Biochemist: Our target is a phage protein from Bacteroidales, and the nanobody covers a surface of strands and an adjoining loop, with both hydrophobic and charged side chains.

The target sequence is: MSTIIRKQVNAFNWIEVNDFSKIINRKKYDTATAELLLWEYIDTEKSEIAEWGYHKAVFLFQKKNGEFFSYMVGFDSLHIDNFLLITRHQLTPLSENETKDFVEKYGDGEDYEKIFGEVEE

The starting nanobody is: QVQLQESGGGLVQAGGSLRLSCAASAAISDIFIVGWYRQAPGKERAAAAAASRSGYSKAADSVKGRFTISRDNAKNTVYLQMNSLKPEDTAVYYCAARLDDDDGTTYWGQGTQVTVSS

Here is the predicted structure of the unmutated complex.
Amino acid sequence: MSTIIRKQVNAFNWIEVNDFSKIINRKKYDTATAELLLWEYIDTEKSEIAEWGYHKAVFLFQKKNGEFFSYMVGFDSLHIDNFLLITRHQLTPLSENETKDFVEKYGDGEDYEKIFGEVEE
Amino acid sequence: QVQLQESGGGLVQAGGSLRLSCAASAAISDIFIVGWYRQAPGKERAAAAAASRSGYSKAADSVKGRFTISRDNAKNTVYLQMNSLKPEDTAVYYCAARLDDDDGTTYWGQGTQVTVSS
């Protein structure tokens, strides 16, 4: 089982997120063969904690054919061997506009321009 | 608030199996995380296995492949199936629960003793 990330996220806690693949509308989405463009570890908004847990790792991938998808993984504060328990995951194919929205939400201007090119001031 | 009560502990020979039960006062379908911790003599309490409401589970490396956590929503009970038991598994085992509306509050049972003889 190959791994997207295995990383200490604060003084006491680690996360480990393994590669994942899914077939959606007869197309394969595979984190192991796609390019990781952006990821963040964030606190979950209070309204989403029941579904996702207290923290999320969000990942943006691009397939070799140029299509984008996100992979999101939720975590609780409970840990085993210092690794946070995964509570849920979701892989979602993204349109170009949804990808721009993702990068605006989770990245910065440098991330955006790296992926989509310079934008006017 | 949730009340938890463990049962099913006891004495078992090495290589044997045991199933622990944890009865919960709240519907386990409403409990975000359920888990089993253990504390061996002279050691700190450590997580052995835990499962999320959505079905993800993890076991500590020391028990991986031997211990399995499960739920029975109809009986409002969480289980720990322990196979291929070793003397090093000797400990008091505690059921734990976490609710999705608290910042890290863990509710604990009173514990049940498991003793594995060689």

Structural biologist: All the structures and outcomes here are model predictions, untested by experiment. Each trial edits the incumbent, the best nanobody so far, and is compared with it.

Biochemist: What does S54V do in CDR2?

Structural biologist: It is predicted to be neutral, so the starting design stays. Serine hydrogen-bonds to the backbone of target T87, whereas valine only grazes T87 and R88, which suggests that bond is dispensable.

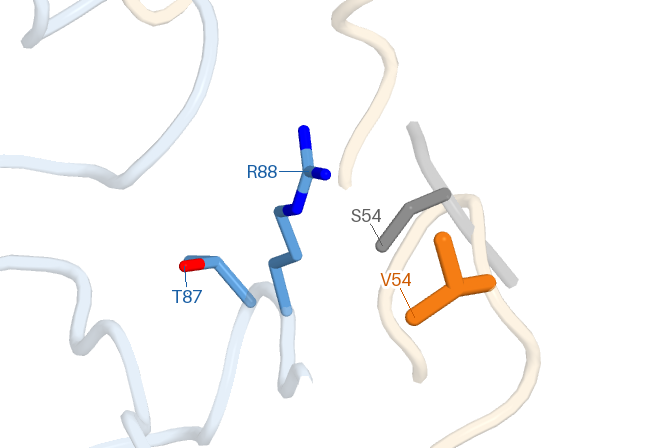
S54V beside target T87 and R88, with the old side chain gray, the new one orange and target residues blue. The close-ups each come from a single predicted structure, whose polar contacts are dashed; the description keeps to bonds found in a majority of the models.

Biochemist: And S54V together with K58L in CDR2 and G104D in CDR3?

Structural biologist: Predicted affinity increases, and all three carry forward. K58 lay against target I80; leucine also reaches F83, L84 and L85, a hydrophobic patch that plausibly suits it better than a charged residue. V54 meets target T87 and H89, while D104 has no lasting contact. Binder S52 shifts its hydrogen bond from the backbone of target T87 to that of I86, and binder Y56 gains one to target Y71.

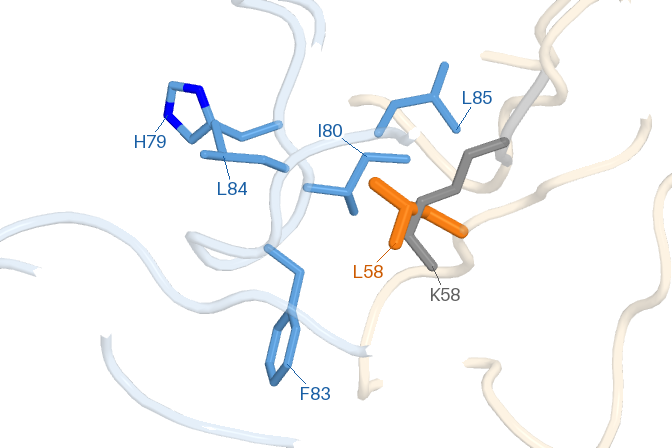
K58L with target I80, F83, L84 and L85.

Biochemist: What about A50E, A51T and Y56L, all in CDR2?

Structural biologist: That ranks far worse, with no reliable placement of the nanobody. Both alanines sat near target L85, with A50 also near L78 and I80, where a charge may fit poorly. Leucine also cannot make Y56's hydrogen bond to target Y71.

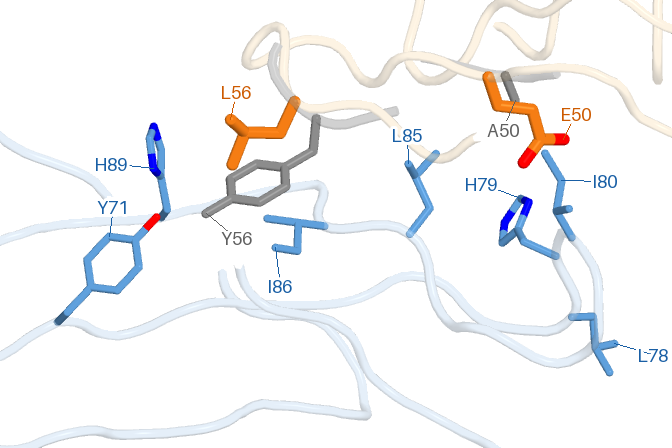
Y56L and A50E with target Y71, L78, I80, L85 and I86.

Biochemist: How does I28L in CDR1 fare with V54L and L58V?

Structural biologist: The set is expected to reduce affinity. Position 28 stays off the interface, and L54 trades target H89 for R88. V58 keeps target I80, F83 and L85 but loses L84, perhaps because it is shorter.

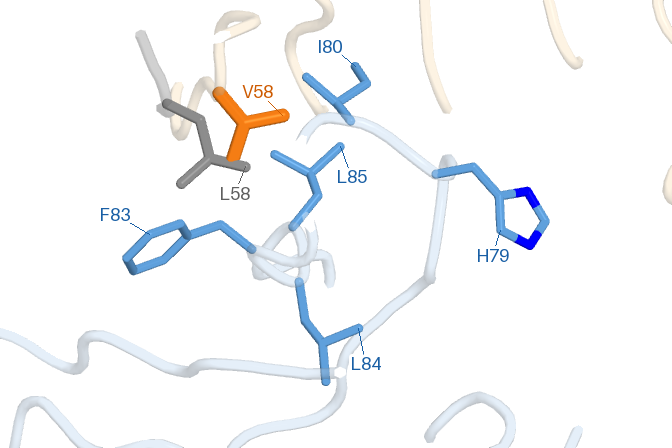
L58V with target I80, F83, L84 and L85.

Biochemist: And A51P and V54D, with D101E in CDR3?

Structural biologist: They are predicted to be strongly deleterious, and no dependable complex emerges. Proline could distort CDR2, aspartate puts charge where valine met target T87 and H89, and glutamate might disturb D101's salt bridge to target R88.

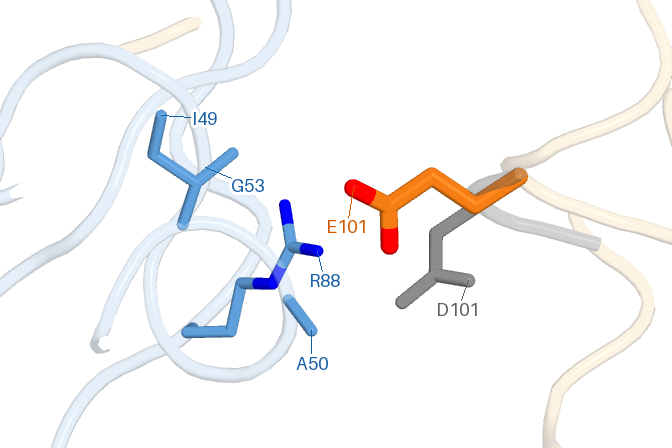
D101E, with the variant overlaid on the incumbent's pose, near target I49, A50, G53 and R88.

Biochemist: What happens with F32S and I33A in CDR1, plus D100E in CDR3?

Structural biologist: The design ranks better and becomes the incumbent. F32 rested on target T87 and R88, and I33 on target D76, L78, L85 and T87; their replacements make only glancing contact. However, position 100 gains a backbone hydrogen bond to target R88, V54 reaches target I86, and Y56 leaves target H89 and bonds to N18's backbone. Smaller CDR1 side chains may let CDR2 settle differently.

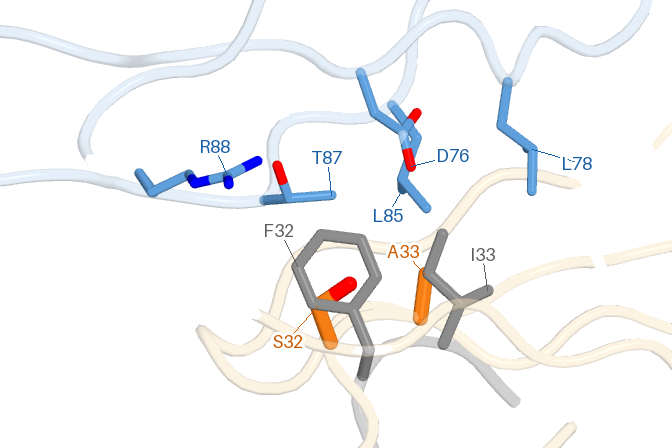
I33A and F32S with target D76, L78, L85, T87 and R88.

Biochemist: How about S32D with R98T and E100R in CDR3?

Structural biologist: Predicted affinity decreases sharply. R98 had a salt bridge to target D76 and contacts with S77 and L78; threonine only hydrogen-bonds to D76. Position 100 loses its bond to target R88. D32 pairs with that arginine but also approaches target D76, which may repel it.

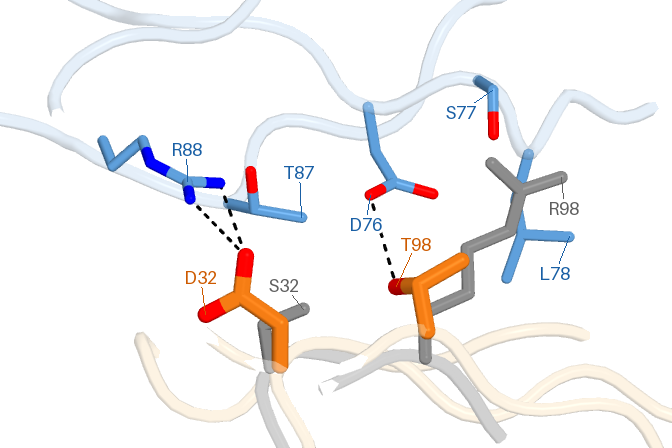
R98T and S32D with target D76, S77, L78 and R88.

Biochemist: What of Y56F, S57M and L58F in CDR2?

Structural biologist: This trial ranks far worse, and its binding geometry is uncertain. Y56F removes the hydroxyl from a residue that hydrogen-bonded to target N18 and Y71, while F58 may fit leucine's patch poorly. S57 only skimmed target L85.

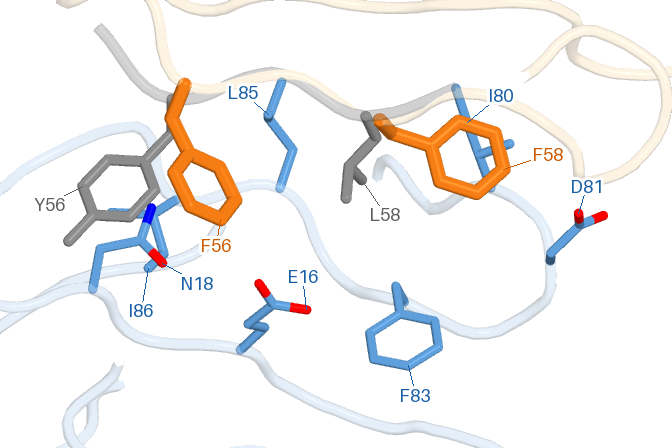
Y56F and L58F, with the variant overlaid on the incumbent's pose, near target N18, I80, F83 and I86.

Biochemist: And Y56N with E100V and D103Y in CDR3?

Structural biologist: Together they are predicted to be harmful. N56 bonds to the backbone of target I86 but gives up N18 and Y71. V100 loses the bond to target R88, and Y103 exchanges a salt bridge with that arginine for packing against target G53 and Y54. Apparently the new contacts do not repay the lost ones.

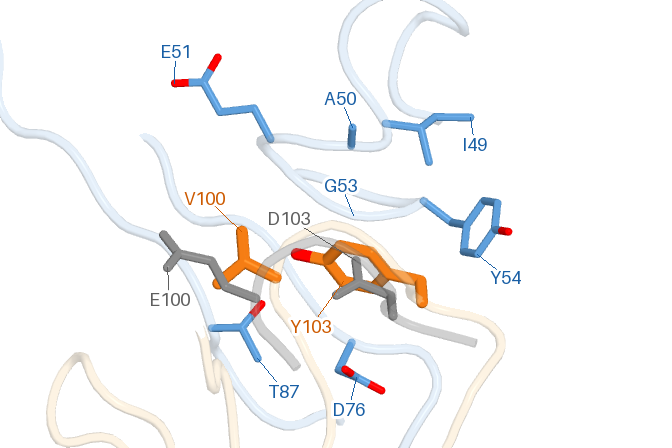
D103Y and E100V with target A50, G53, Y54 and D76.

Biochemist: What do S32L, A51L and S52F do?

Structural biologist: They are expected to reduce affinity greatly, leaving no trustworthy pose. S52 nestled against target L85 and T87 while bonding to I86's backbone, so a ring may not fit there. S32 and A51 made only faint contact, and their edits' share is unclear.

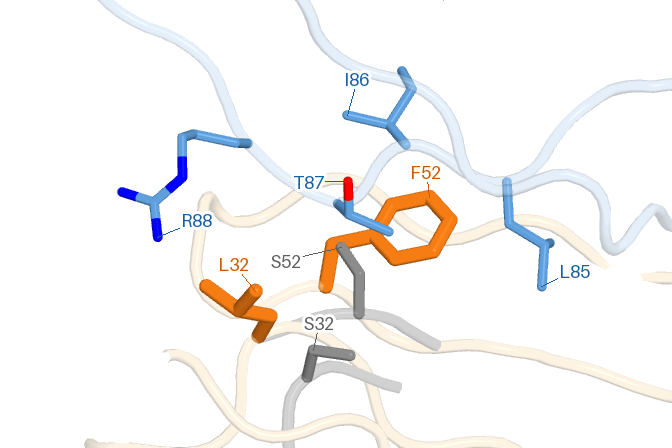
S52F and S32L with target L85, I86, T87 and R88.

Biochemist: And S52P, V54A and L58H?

Structural biologist: That design ranks far worse and cannot be placed with confidence. Proline removes S52's hydroxyl, alanine offers less surface to target I86, T87 and H89, and histidine brings polarity to the patch around target F83. Any of these could contribute.

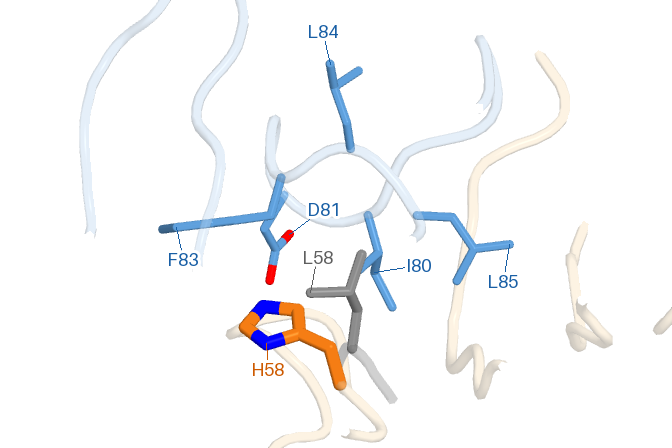
L58H with target I80, D81, F83 and L85.

Biochemist: What does I28L do alone?

Structural biologist: It is predicted to be beneficial and is kept. Neither side chain has a stable contact with the target, so contacts do not explain the gain. Its earlier appearance with V54L and L58V suggests that companions can mask a useful edit.

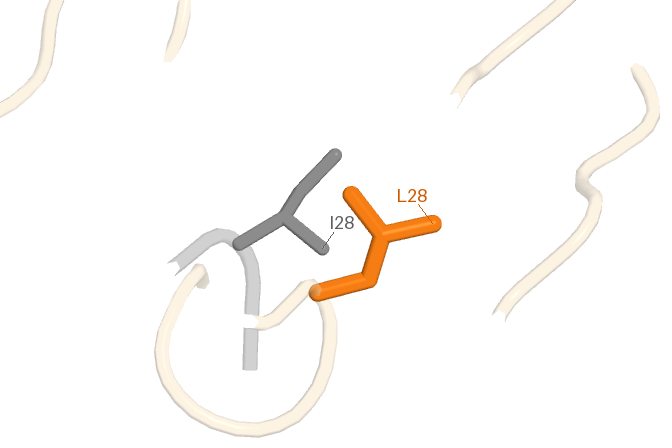
I28L, with no target residue close enough to draw.

Biochemist: How about S32L with R98L and T105V in CDR3?

Structural biologist: This combination is expected to enhance affinity and becomes the incumbent. L32 now leans on target R88. L98 gives up arginine's salt bridge but still touches target D76, and V105 meets target L78, where threonine had no steady partner. Binder D103 gains backbone hydrogen bonds to target S77. Other CDR3 residues thus seem to take over arginine's hold on target S77 and L78.

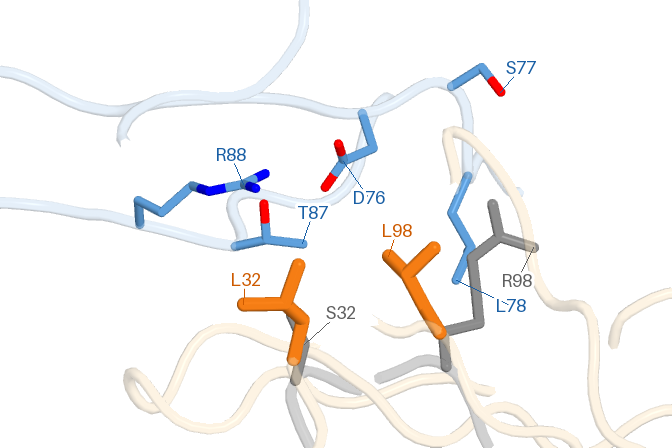
R98L and S32L with target D76, S77, L78 and R88.

Biochemist: What follows from L32F, A51V and L58F?

Structural biologist: A large decrease in predicted affinity. Positions 32 and 51 keep their partners, but F58 loses target L85. Although binder Y37 gains a bond to target L78, framework D61 loses its bond to target D81, and D103 its bond to target S77's backbone. The added bulk may shift the nanobody.

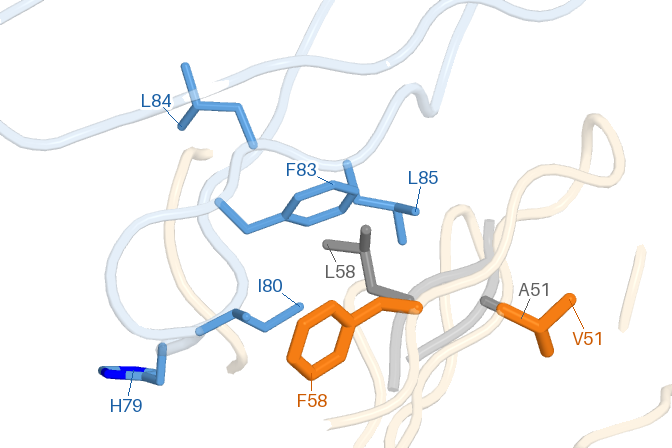
L58F and A51V with target I80, F83 and L85.

Biochemist: And V54I, L98D and D104G?

Structural biologist: They rank worse. I54 keeps valine's contacts, and D104 had little contact to lose. D98 leaves target D76, possibly through charge repulsion, while D103's bonds to target S77 and Y56's to target Y71 disappear.

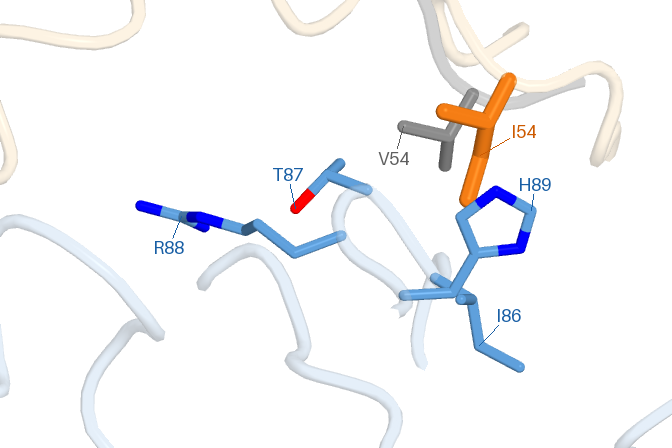
V54I with target I86, T87, R88 and H89.

Biochemist: What about S52T, Y56F and L58R?

Structural biologist: The trio is predicted to be deleterious. T52 preserves the bond to target I86, and R58 retains leucine's partners, adding a salt bridge to target E16 but nearing positively charged target R6. F56 loses the hydrogen bonds to target N18 and Y71, a plausible cost.

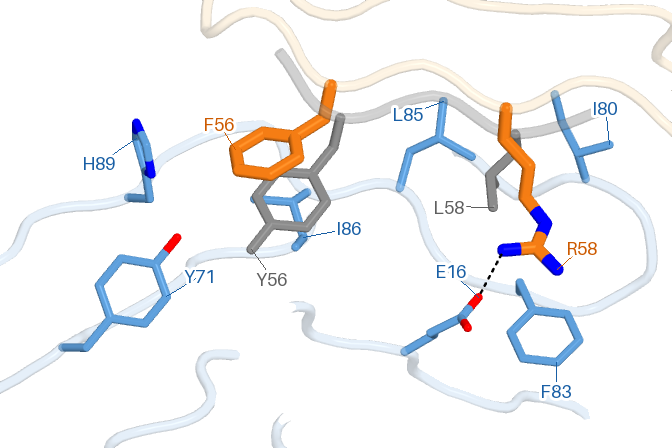
L58R and Y56F with target E16, Y71, F83 and I86.

Biochemist: How do S57F, L58Y and D104S fare?

Structural biologist: They rank far worse. Y58 adds hydrogen bonds to the backbones of target E16 and L84, while F57 and S104 make little or no contact. Yet L98 loses target D76, and D103 its bonds to target S77. Accommodating tyrosine may come at CDR3's expense, though this trial does not isolate it.

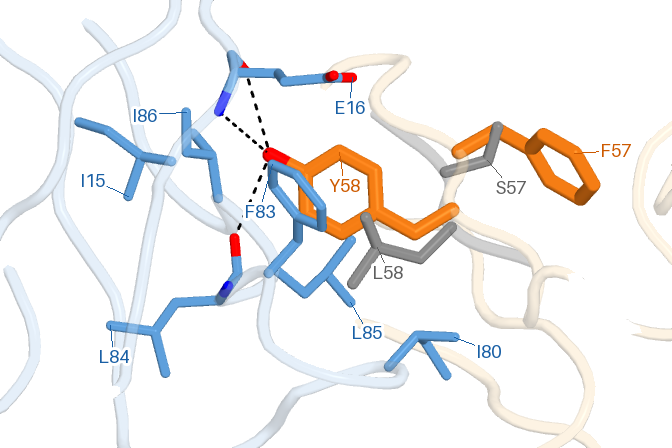
L58Y and S57F with target E16, I80, F83, L84 and L85.

Biochemist: And A50G, V54T and D103G?

Structural biologist: Predicted affinity decreases. G50, like alanine, only brushes the target, and T54 adds a bond to target I86's backbone. But G103 loses the packing against target Y54 and the bonds to S77, and binder L98 leaves target D76. Glycine may make CDR3 too flexible.

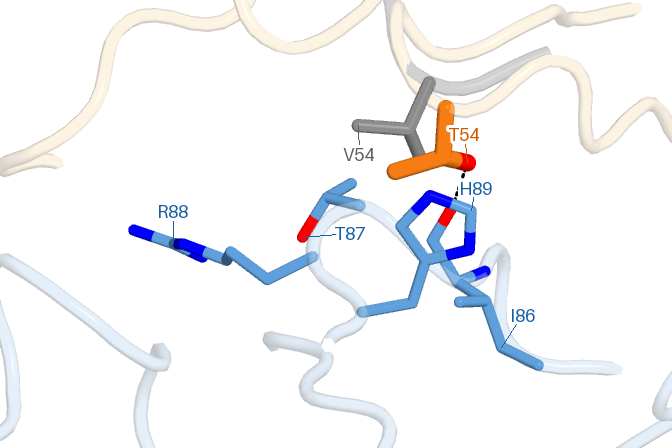
V54T with target I86, T87, R88 and H89.

Biochemist: Which design is best overall?

Structural biologist: The one carrying I28L, F32L, I33A, S54V, K58L, R98L, D100E, G104D and T105V. It ranks far better than the start, with a confidently predicted interface.

Its sequence is: QVQLQESGGGLVQAGGSLRLSCAASAALSDILAVGWYRQAPGKERAAAAAASRVGYSLAADSVKGRFTISRDNAKNTVYLQMNSLKPEDTAVYYCAALLEDDDDVTYWGQGTQVTVSS

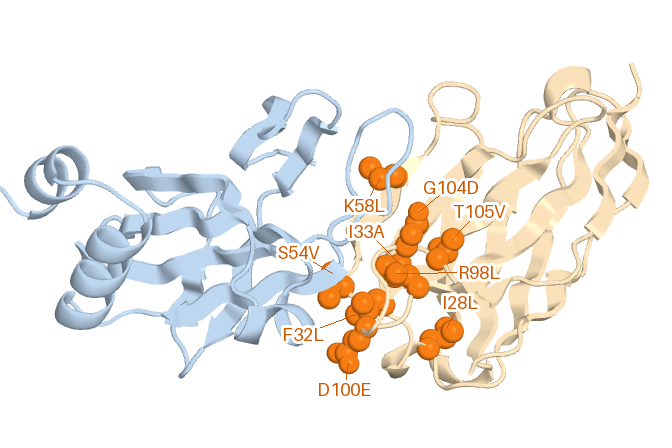
The final complex, with the target pale blue, the binder pale orange and side chains that differ from the start as orange spheres.

Biochemist: So what does this target want from a binder?

Structural biologist: In CDR2, the predictions favor leucine at 58 against target I80, F83 and L85; tyrosine at 56 bonding to target N18 and Y71; a small hydroxyl residue at 52 for target I86's backbone; and valine at 54 over target I86 through H89. In CDR3, they favor aliphatic residues at 98 and 105 against target D76 and L78, with D103's backbone holding target S77. Binder L32 covers target R88, while framework A47 and D61 meet target I80 and D81.

They disfavor rings at 58, bulk or proline at 51 and 52, replacing Y56, aspartate at 98 and glycine at 103. Those warnings come from combined edits, so each is an inference about its position.